Swapping side chains in a minibinder against subtilisin inhibitor 1

The target is subtilisin inhibitor 1, from the grass family: MDVSMSFKANKKSPAPPSHEKSSWPELVGVQATLAATAIAHDRPDVAVEVLPPGAFLVPGANPKRVRVFINGHGAVAKTPRVG

The starting binder has 94 residues: SAEERLKEELKDLKDFLEDYKKDPGDEKTYPETGISYKQMELWIYGITFFVQLEQYVKDKDFKKEAYQFLIEVAQAAGDKAFEEFVKKELEKLQ

The site spans a target helix bearing Thr33, Leu34, Ala36 and Thr37, strands bearing Val48, Val50 and Ile70, and loops around Pro53 and Gly72. The binder lays its second helix across this largely nonpolar surface and rests its fourth against the target helix. All structures and changes in binding here come from computation, not experiment. Each round makes one or more swaps in the template, the best binder so far.

1. Carrying I35L, the binder is predicted to bind far more weakly than the template. Its loop residue Ile35 only grazes target Gly72, yet with leucine no reliable binding pose emerges. So light a contact does not explain the loss.

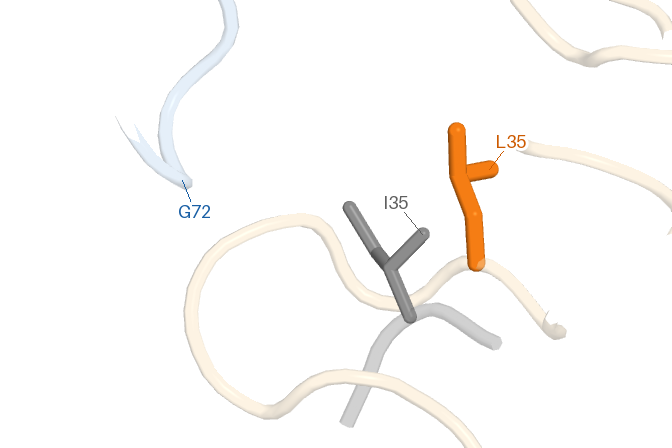
I35L beside target Gly72, with the old side chain gray, the new one orange and target residues blue. Throughout, dashed lines are the polar contacts of just the one model drawn; some don't hold up in repeat predictions, and the text doesn't count them.

2. Together, Y30R, I47E and F85N seem to diminish predicted affinity severely. In the template, binder Tyr30 rests on target Pro53, binder Ile47 skims target Ala32, Thr33, Ala36 and Val50, and binder Phe85 covers target Leu34 and Thr37. The variant cannot be placed with confidence. Polar replacements probably suit these surfaces poorly, though no one swap can be blamed.

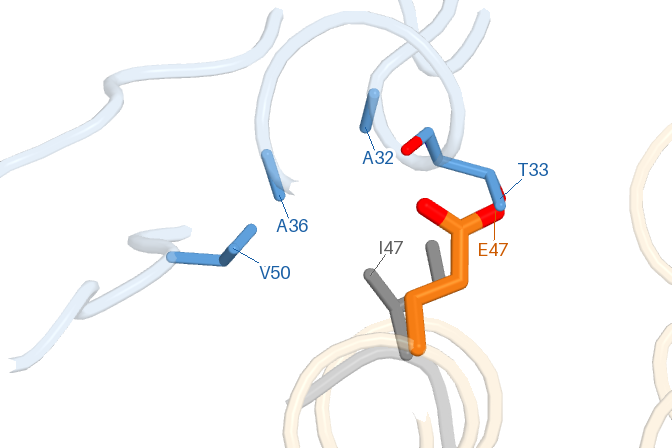
I47E, laid onto the earlier pose, near target Ala32, Thr33, Ala36 and Val50.

3. With Y30L, I44K and Q55E, the binder is now expected to bind far less readily, and its pose is uncertain. The swaps alter the binder's contacts with target Pro53 (position 30), Val50, Pro52 and Ile70 (position 44), and Ala40 and the Val46 backbone (position 55). Burying lysine among nonpolar residues is one plausible cost.

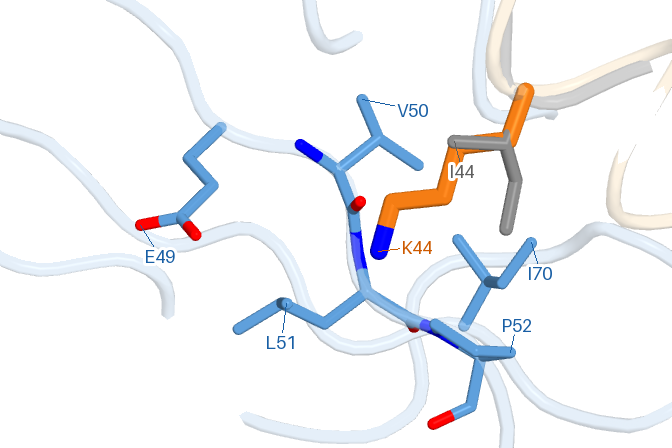
I44K, laid onto the earlier pose, near target Val50, Pro52 and Ile70.

4. Carrying M40Q, the design is modelled as a much weaker binder. Binder Met40 lies against target Gly72, whereas the glutamine variant finds no convincing placement. The two side chains are similar in length, which points to polarity as the trouble.

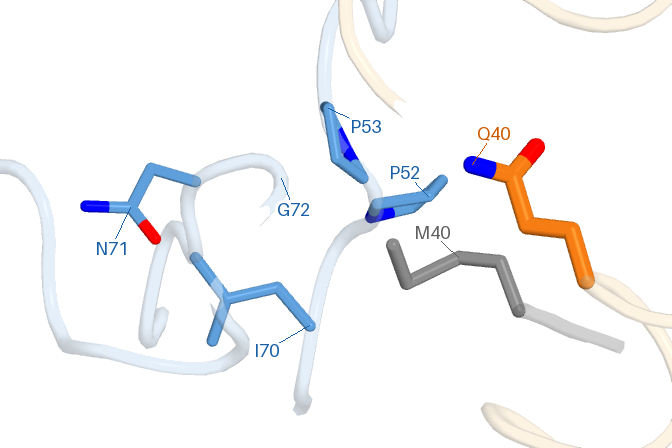
M40Q among target Pro52, Pro53, Ile70 and Gly72.

5. F50R seems to diminish computed affinity. Binder Phe50 brushes target Thr37, and arginine makes a hydrogen bond to it. That bond may not repay the cost of stripping water from a charged group.

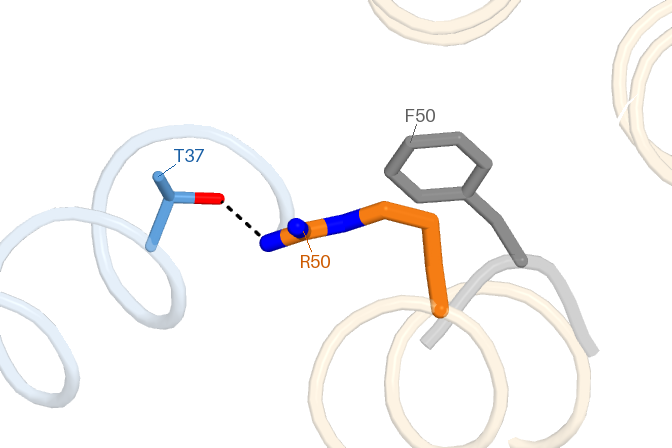
F50R beside target Thr37.

6. With T48Y, the binder is now predicted to bind less readily. Its Thr48 sits just within reach of target Val48 and Val50, and tyrosine leaves the pose unresolved. There may be too little room for a ring against this strand.

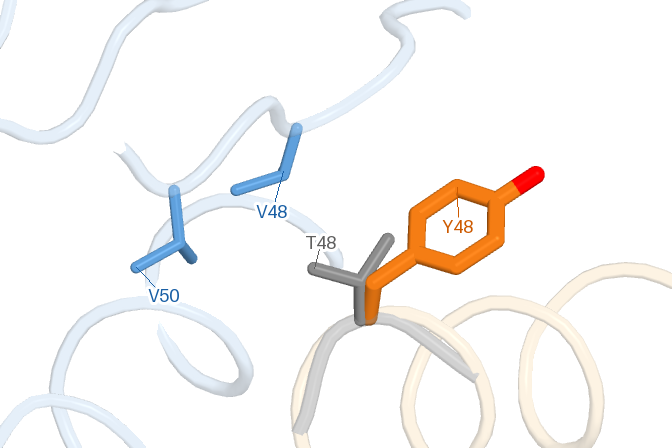
T48Y, laid onto the earlier pose, near target Val48 and Val50.

7. Carrying A81I, the binder is expected to bind far more strongly. Binder Ala81 has no steady partner, but isoleucine reaches from the fourth helix to target Gln31, Thr33 and Leu34, probably filling a gap. Elsewhere, binder Glu32 and Phe50 settle against target His73 and Thr37 respectively, and binder Asp79 gains a hydrogen bond to target Thr33. This variant replaces the starting design as the template.

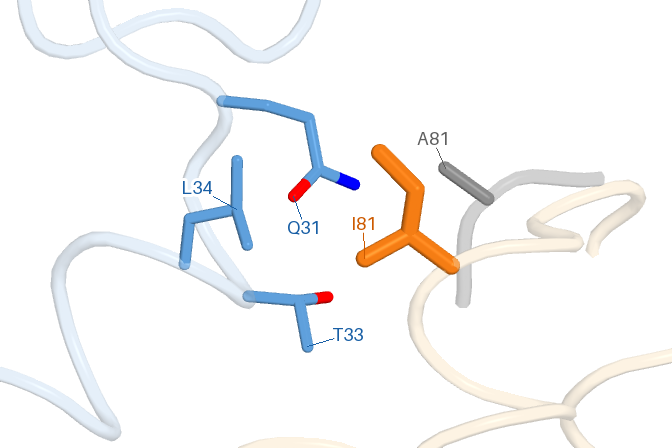
A81I with target Gln31, Thr33 and Leu34.

8. I47Y seems to diminish predicted affinity sharply. Binder Ile47 rests on target Thr33, while tyrosine hydrogen-bonds to target Gln31 and meets Ala32, Val50 and Ile70. Among other shifts, binder Trp43 loses target Ala32 and Ile70, and binder Glu32 loses target His73. The ring apparently makes its contacts at its neighbours' expense.

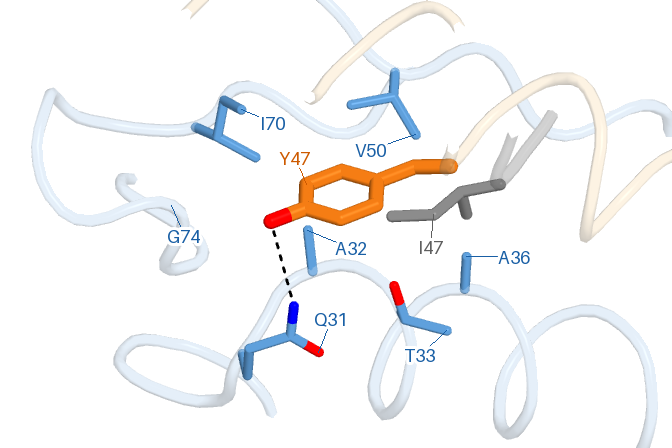
I47Y among target Gln31, Ala32, Thr33, Val50 and Ile70.

9. With E32K, the modelled binder now binds less readily. Its Glu32 leans on target His73, whereas lysine finds no lasting contact, and binder Ile81 also slips off target Thr33. An acidic side chain may be the better neighbour for that histidine.

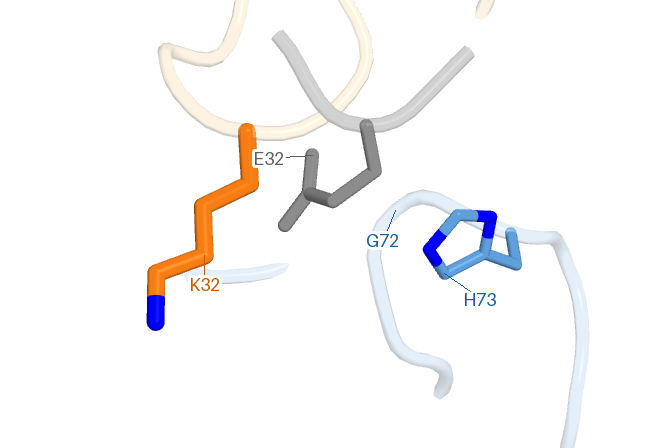
E32K near target Gly72 and His73.

10. Carrying I47Y, D79H and I81F, the design is predicted to be a far weaker binder. No dependable pose remains. The swaps remove binder Asp79, which hydrogen-bonds to target Gln31 and Thr33, and both isoleucines touching that threonine. Since I47Y is very costly alone, we learn little about the other two.

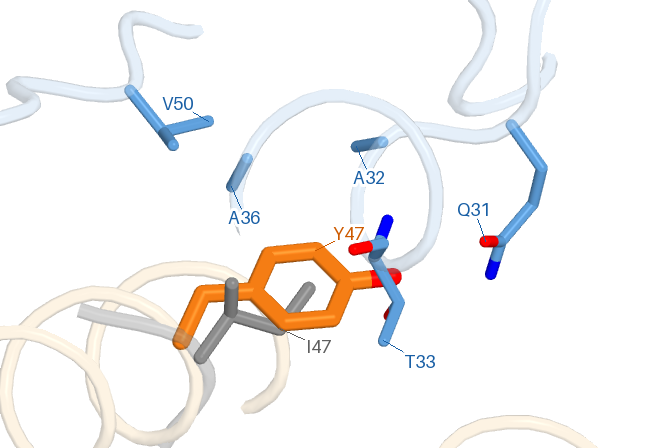
I47Y, laid onto the earlier pose, near target Gln31, Ala32, Thr33 and Val50.

11. I81R, F82Y and F85M together seem to diminish computed affinity. Binder Arg81 keeps only target Leu34, binder Tyr82 stays on target Thr33, and binder Met85 holds target Thr37 while trading Leu34 for Thr33. New hydrogen bonds to the target backbone form elsewhere, but looser packing on the target helix may outweigh them.

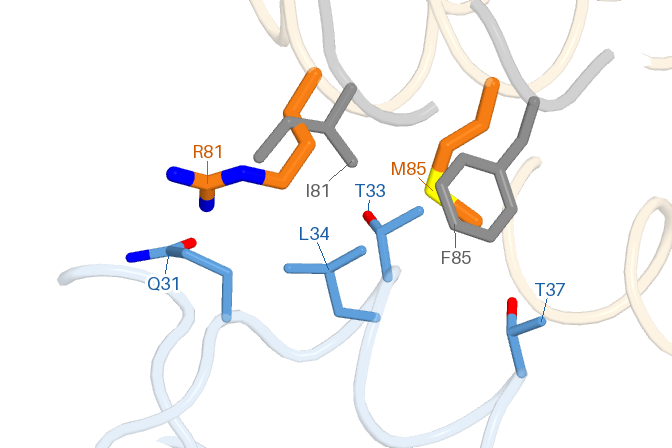
F85M and I81R with target Gln31, Thr33, Leu34 and Thr37.

12. With I81Y, the binder is now expected to bind less readily. Tyrosine keeps target Gln31 and Thr33 but misses Leu34. Binder Asp79 loses its hydrogen bond to target Thr33, and binder Phe50 leaves target Thr37. Shape, more than bulk, appears to matter here.

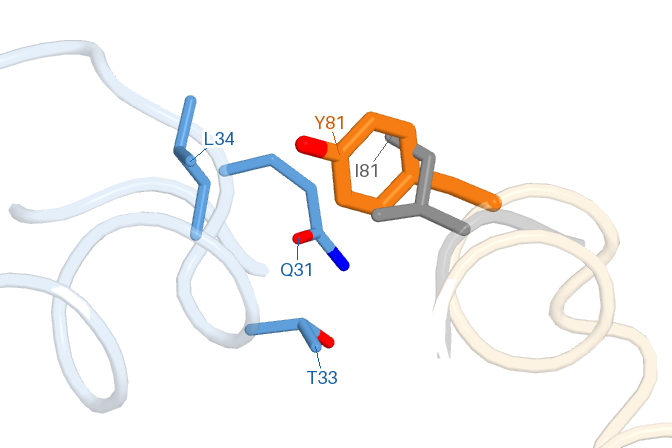
I81Y with target Gln31, Thr33 and Leu34.

13. Carrying I44A, the design is predicted to be a far stronger binder, and it becomes the template. Alanine retains target Val50 and Pro52 but gives up Ile70. Binder Met40 now reaches target Pro52 and Ile70, and the binder's own Thr33 hydrogen-bonds to the backbone of target Gly72, although binder Phe50 loses target Thr37. Trimming the side chain probably lets the second helix seat more snugly.

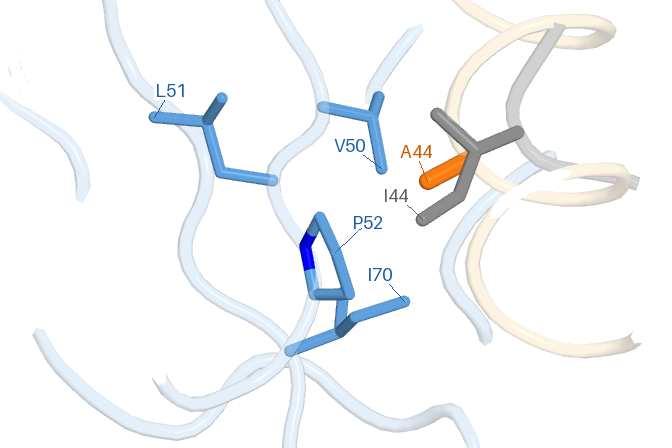
I44A facing target Val50, Leu51, Pro52 and Ile70.

14. F82K seems to diminish modelled affinity greatly. Both side chains touch target Thr33, so the contacts offer no explanation. A charge may be poorly tolerated here, or the binder's own packing may suffer.

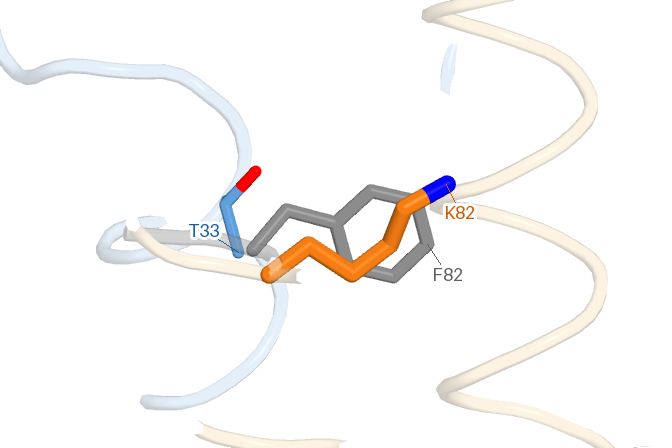
F82K beside target Thr33.

15. With M40L, F69I and F82L, the binder is now predicted to bind more readily, and all three enter the template. Binder Leu40 keeps target Pro52 and Ile70 and exchanges Gly72 for Pro53 and Asn71. Binder position 69 has no steady target contact either way, and binder Leu82 stays on target Thr33. Binder Tyr37 arrives on both target prolines and hydrogen-bonds to the Pro53 backbone, while binder Tyr30, Glu32 and Trp43 shed contacts. Better coverage of the prolines may explain the gain, but no swap is isolated.

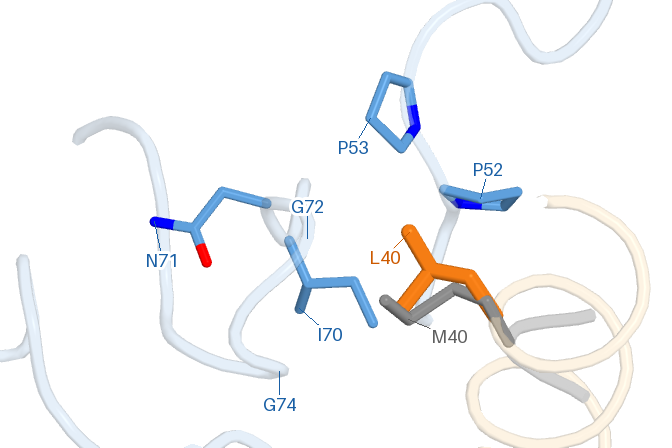
M40L among target Pro52, Pro53, Ile70, Asn71 and Gly72.

16. Carrying Y37L, I47H and F85Y, the binder is expected to bind far more weakly, and it has no trustworthy pose. The swaps take the ring off the target prolines, put a polar ring where binder Ile47 meets target Ala32, Thr33 and Val50, and add a hydroxyl where binder Phe85 covers the target helix. Any of these could contribute.

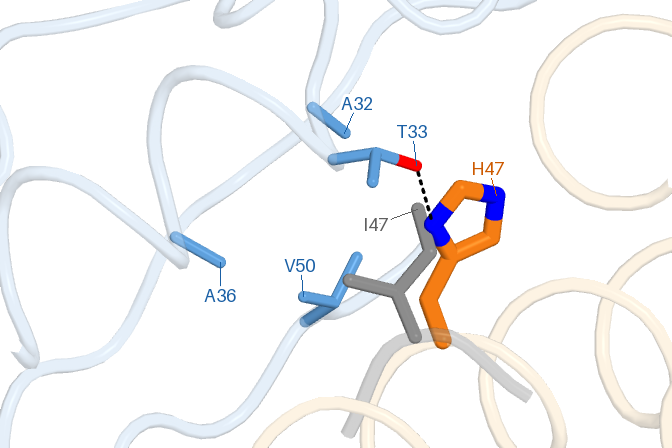
I47H near target Ala32, Thr33, Ala36 and Val50.

17. I81D seems to diminish predicted affinity. Where isoleucine presses against target Gln31, Thr33 and Leu34, aspartate hardly reaches them. A short, charged side chain presumably cannot replace that nonpolar packing.

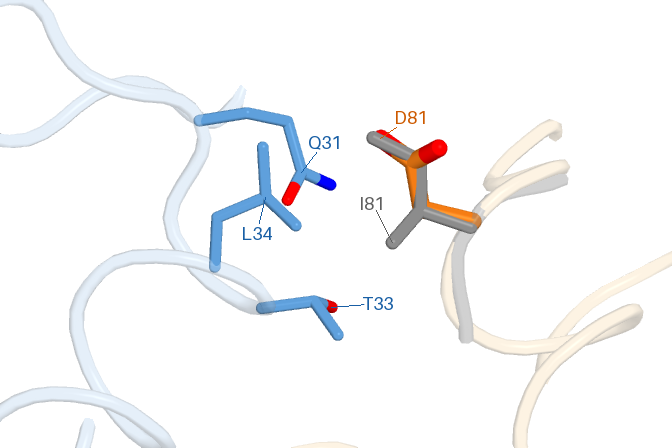
I81D with target Gln31, Thr33 and Leu34.

18. With Y37F, the binder is computed to bind about as before, and the template keeps its tyrosine. Phenylalanine still covers target Pro52 and Pro53 but cannot make the backbone hydrogen bond, suggesting that the hydroxyl adds little.

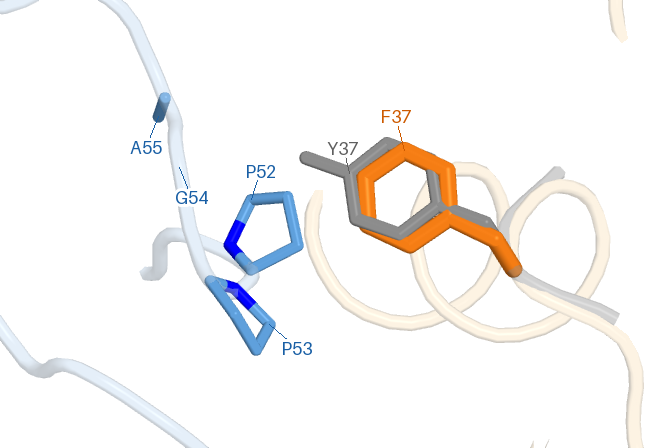
Y37F beside target Pro52, Pro53, Gly54 and Ala55.

The best design is the template from round 15, carrying M40L, I44A, F69I, A81I and F82L. Its interface is modelled with confidence, and it is predicted to bind far better than the start.

Its sequence is: SAEERLKEELKDLKDFLEDYKKDPGDEKTYPETGISYKQLELWAYGITFFVQLEQYVKDKDFKKEAYQILIEVAQAAGDKILEEFVKKELEKLQ

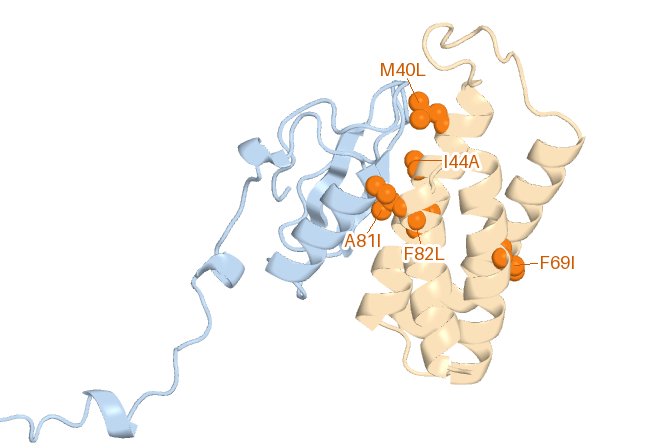
The final complex, with the target pale blue, the binder pale orange and side chains that differ from the start as orange spheres.

Against the target helix, the predictions favor nonpolar binder side chains: isoleucine at 81 over alanine, tyrosine or aspartate, and leucine or phenylalanine at 82. Binder Phe85 and the hydrogen-bonding Asp79 complete that patch, though neither is tested alone. Along the binder's second helix, they favor alanine at 44, isoleucine at 47 and threonine at 48, with leucine or methionine at 40. At binder position 37, tyrosine and phenylalanine serve about equally over the target prolines.

They disfavor tyrosine at binder positions 47 and 48, glutamine at 40, arginine at 50 and charge at 81 or 82, as well as lysine at 32 and even leucine at 35 in the loop. On this surface, close nonpolar fit appears to count for more than added bulk or an extra hydrogen bond.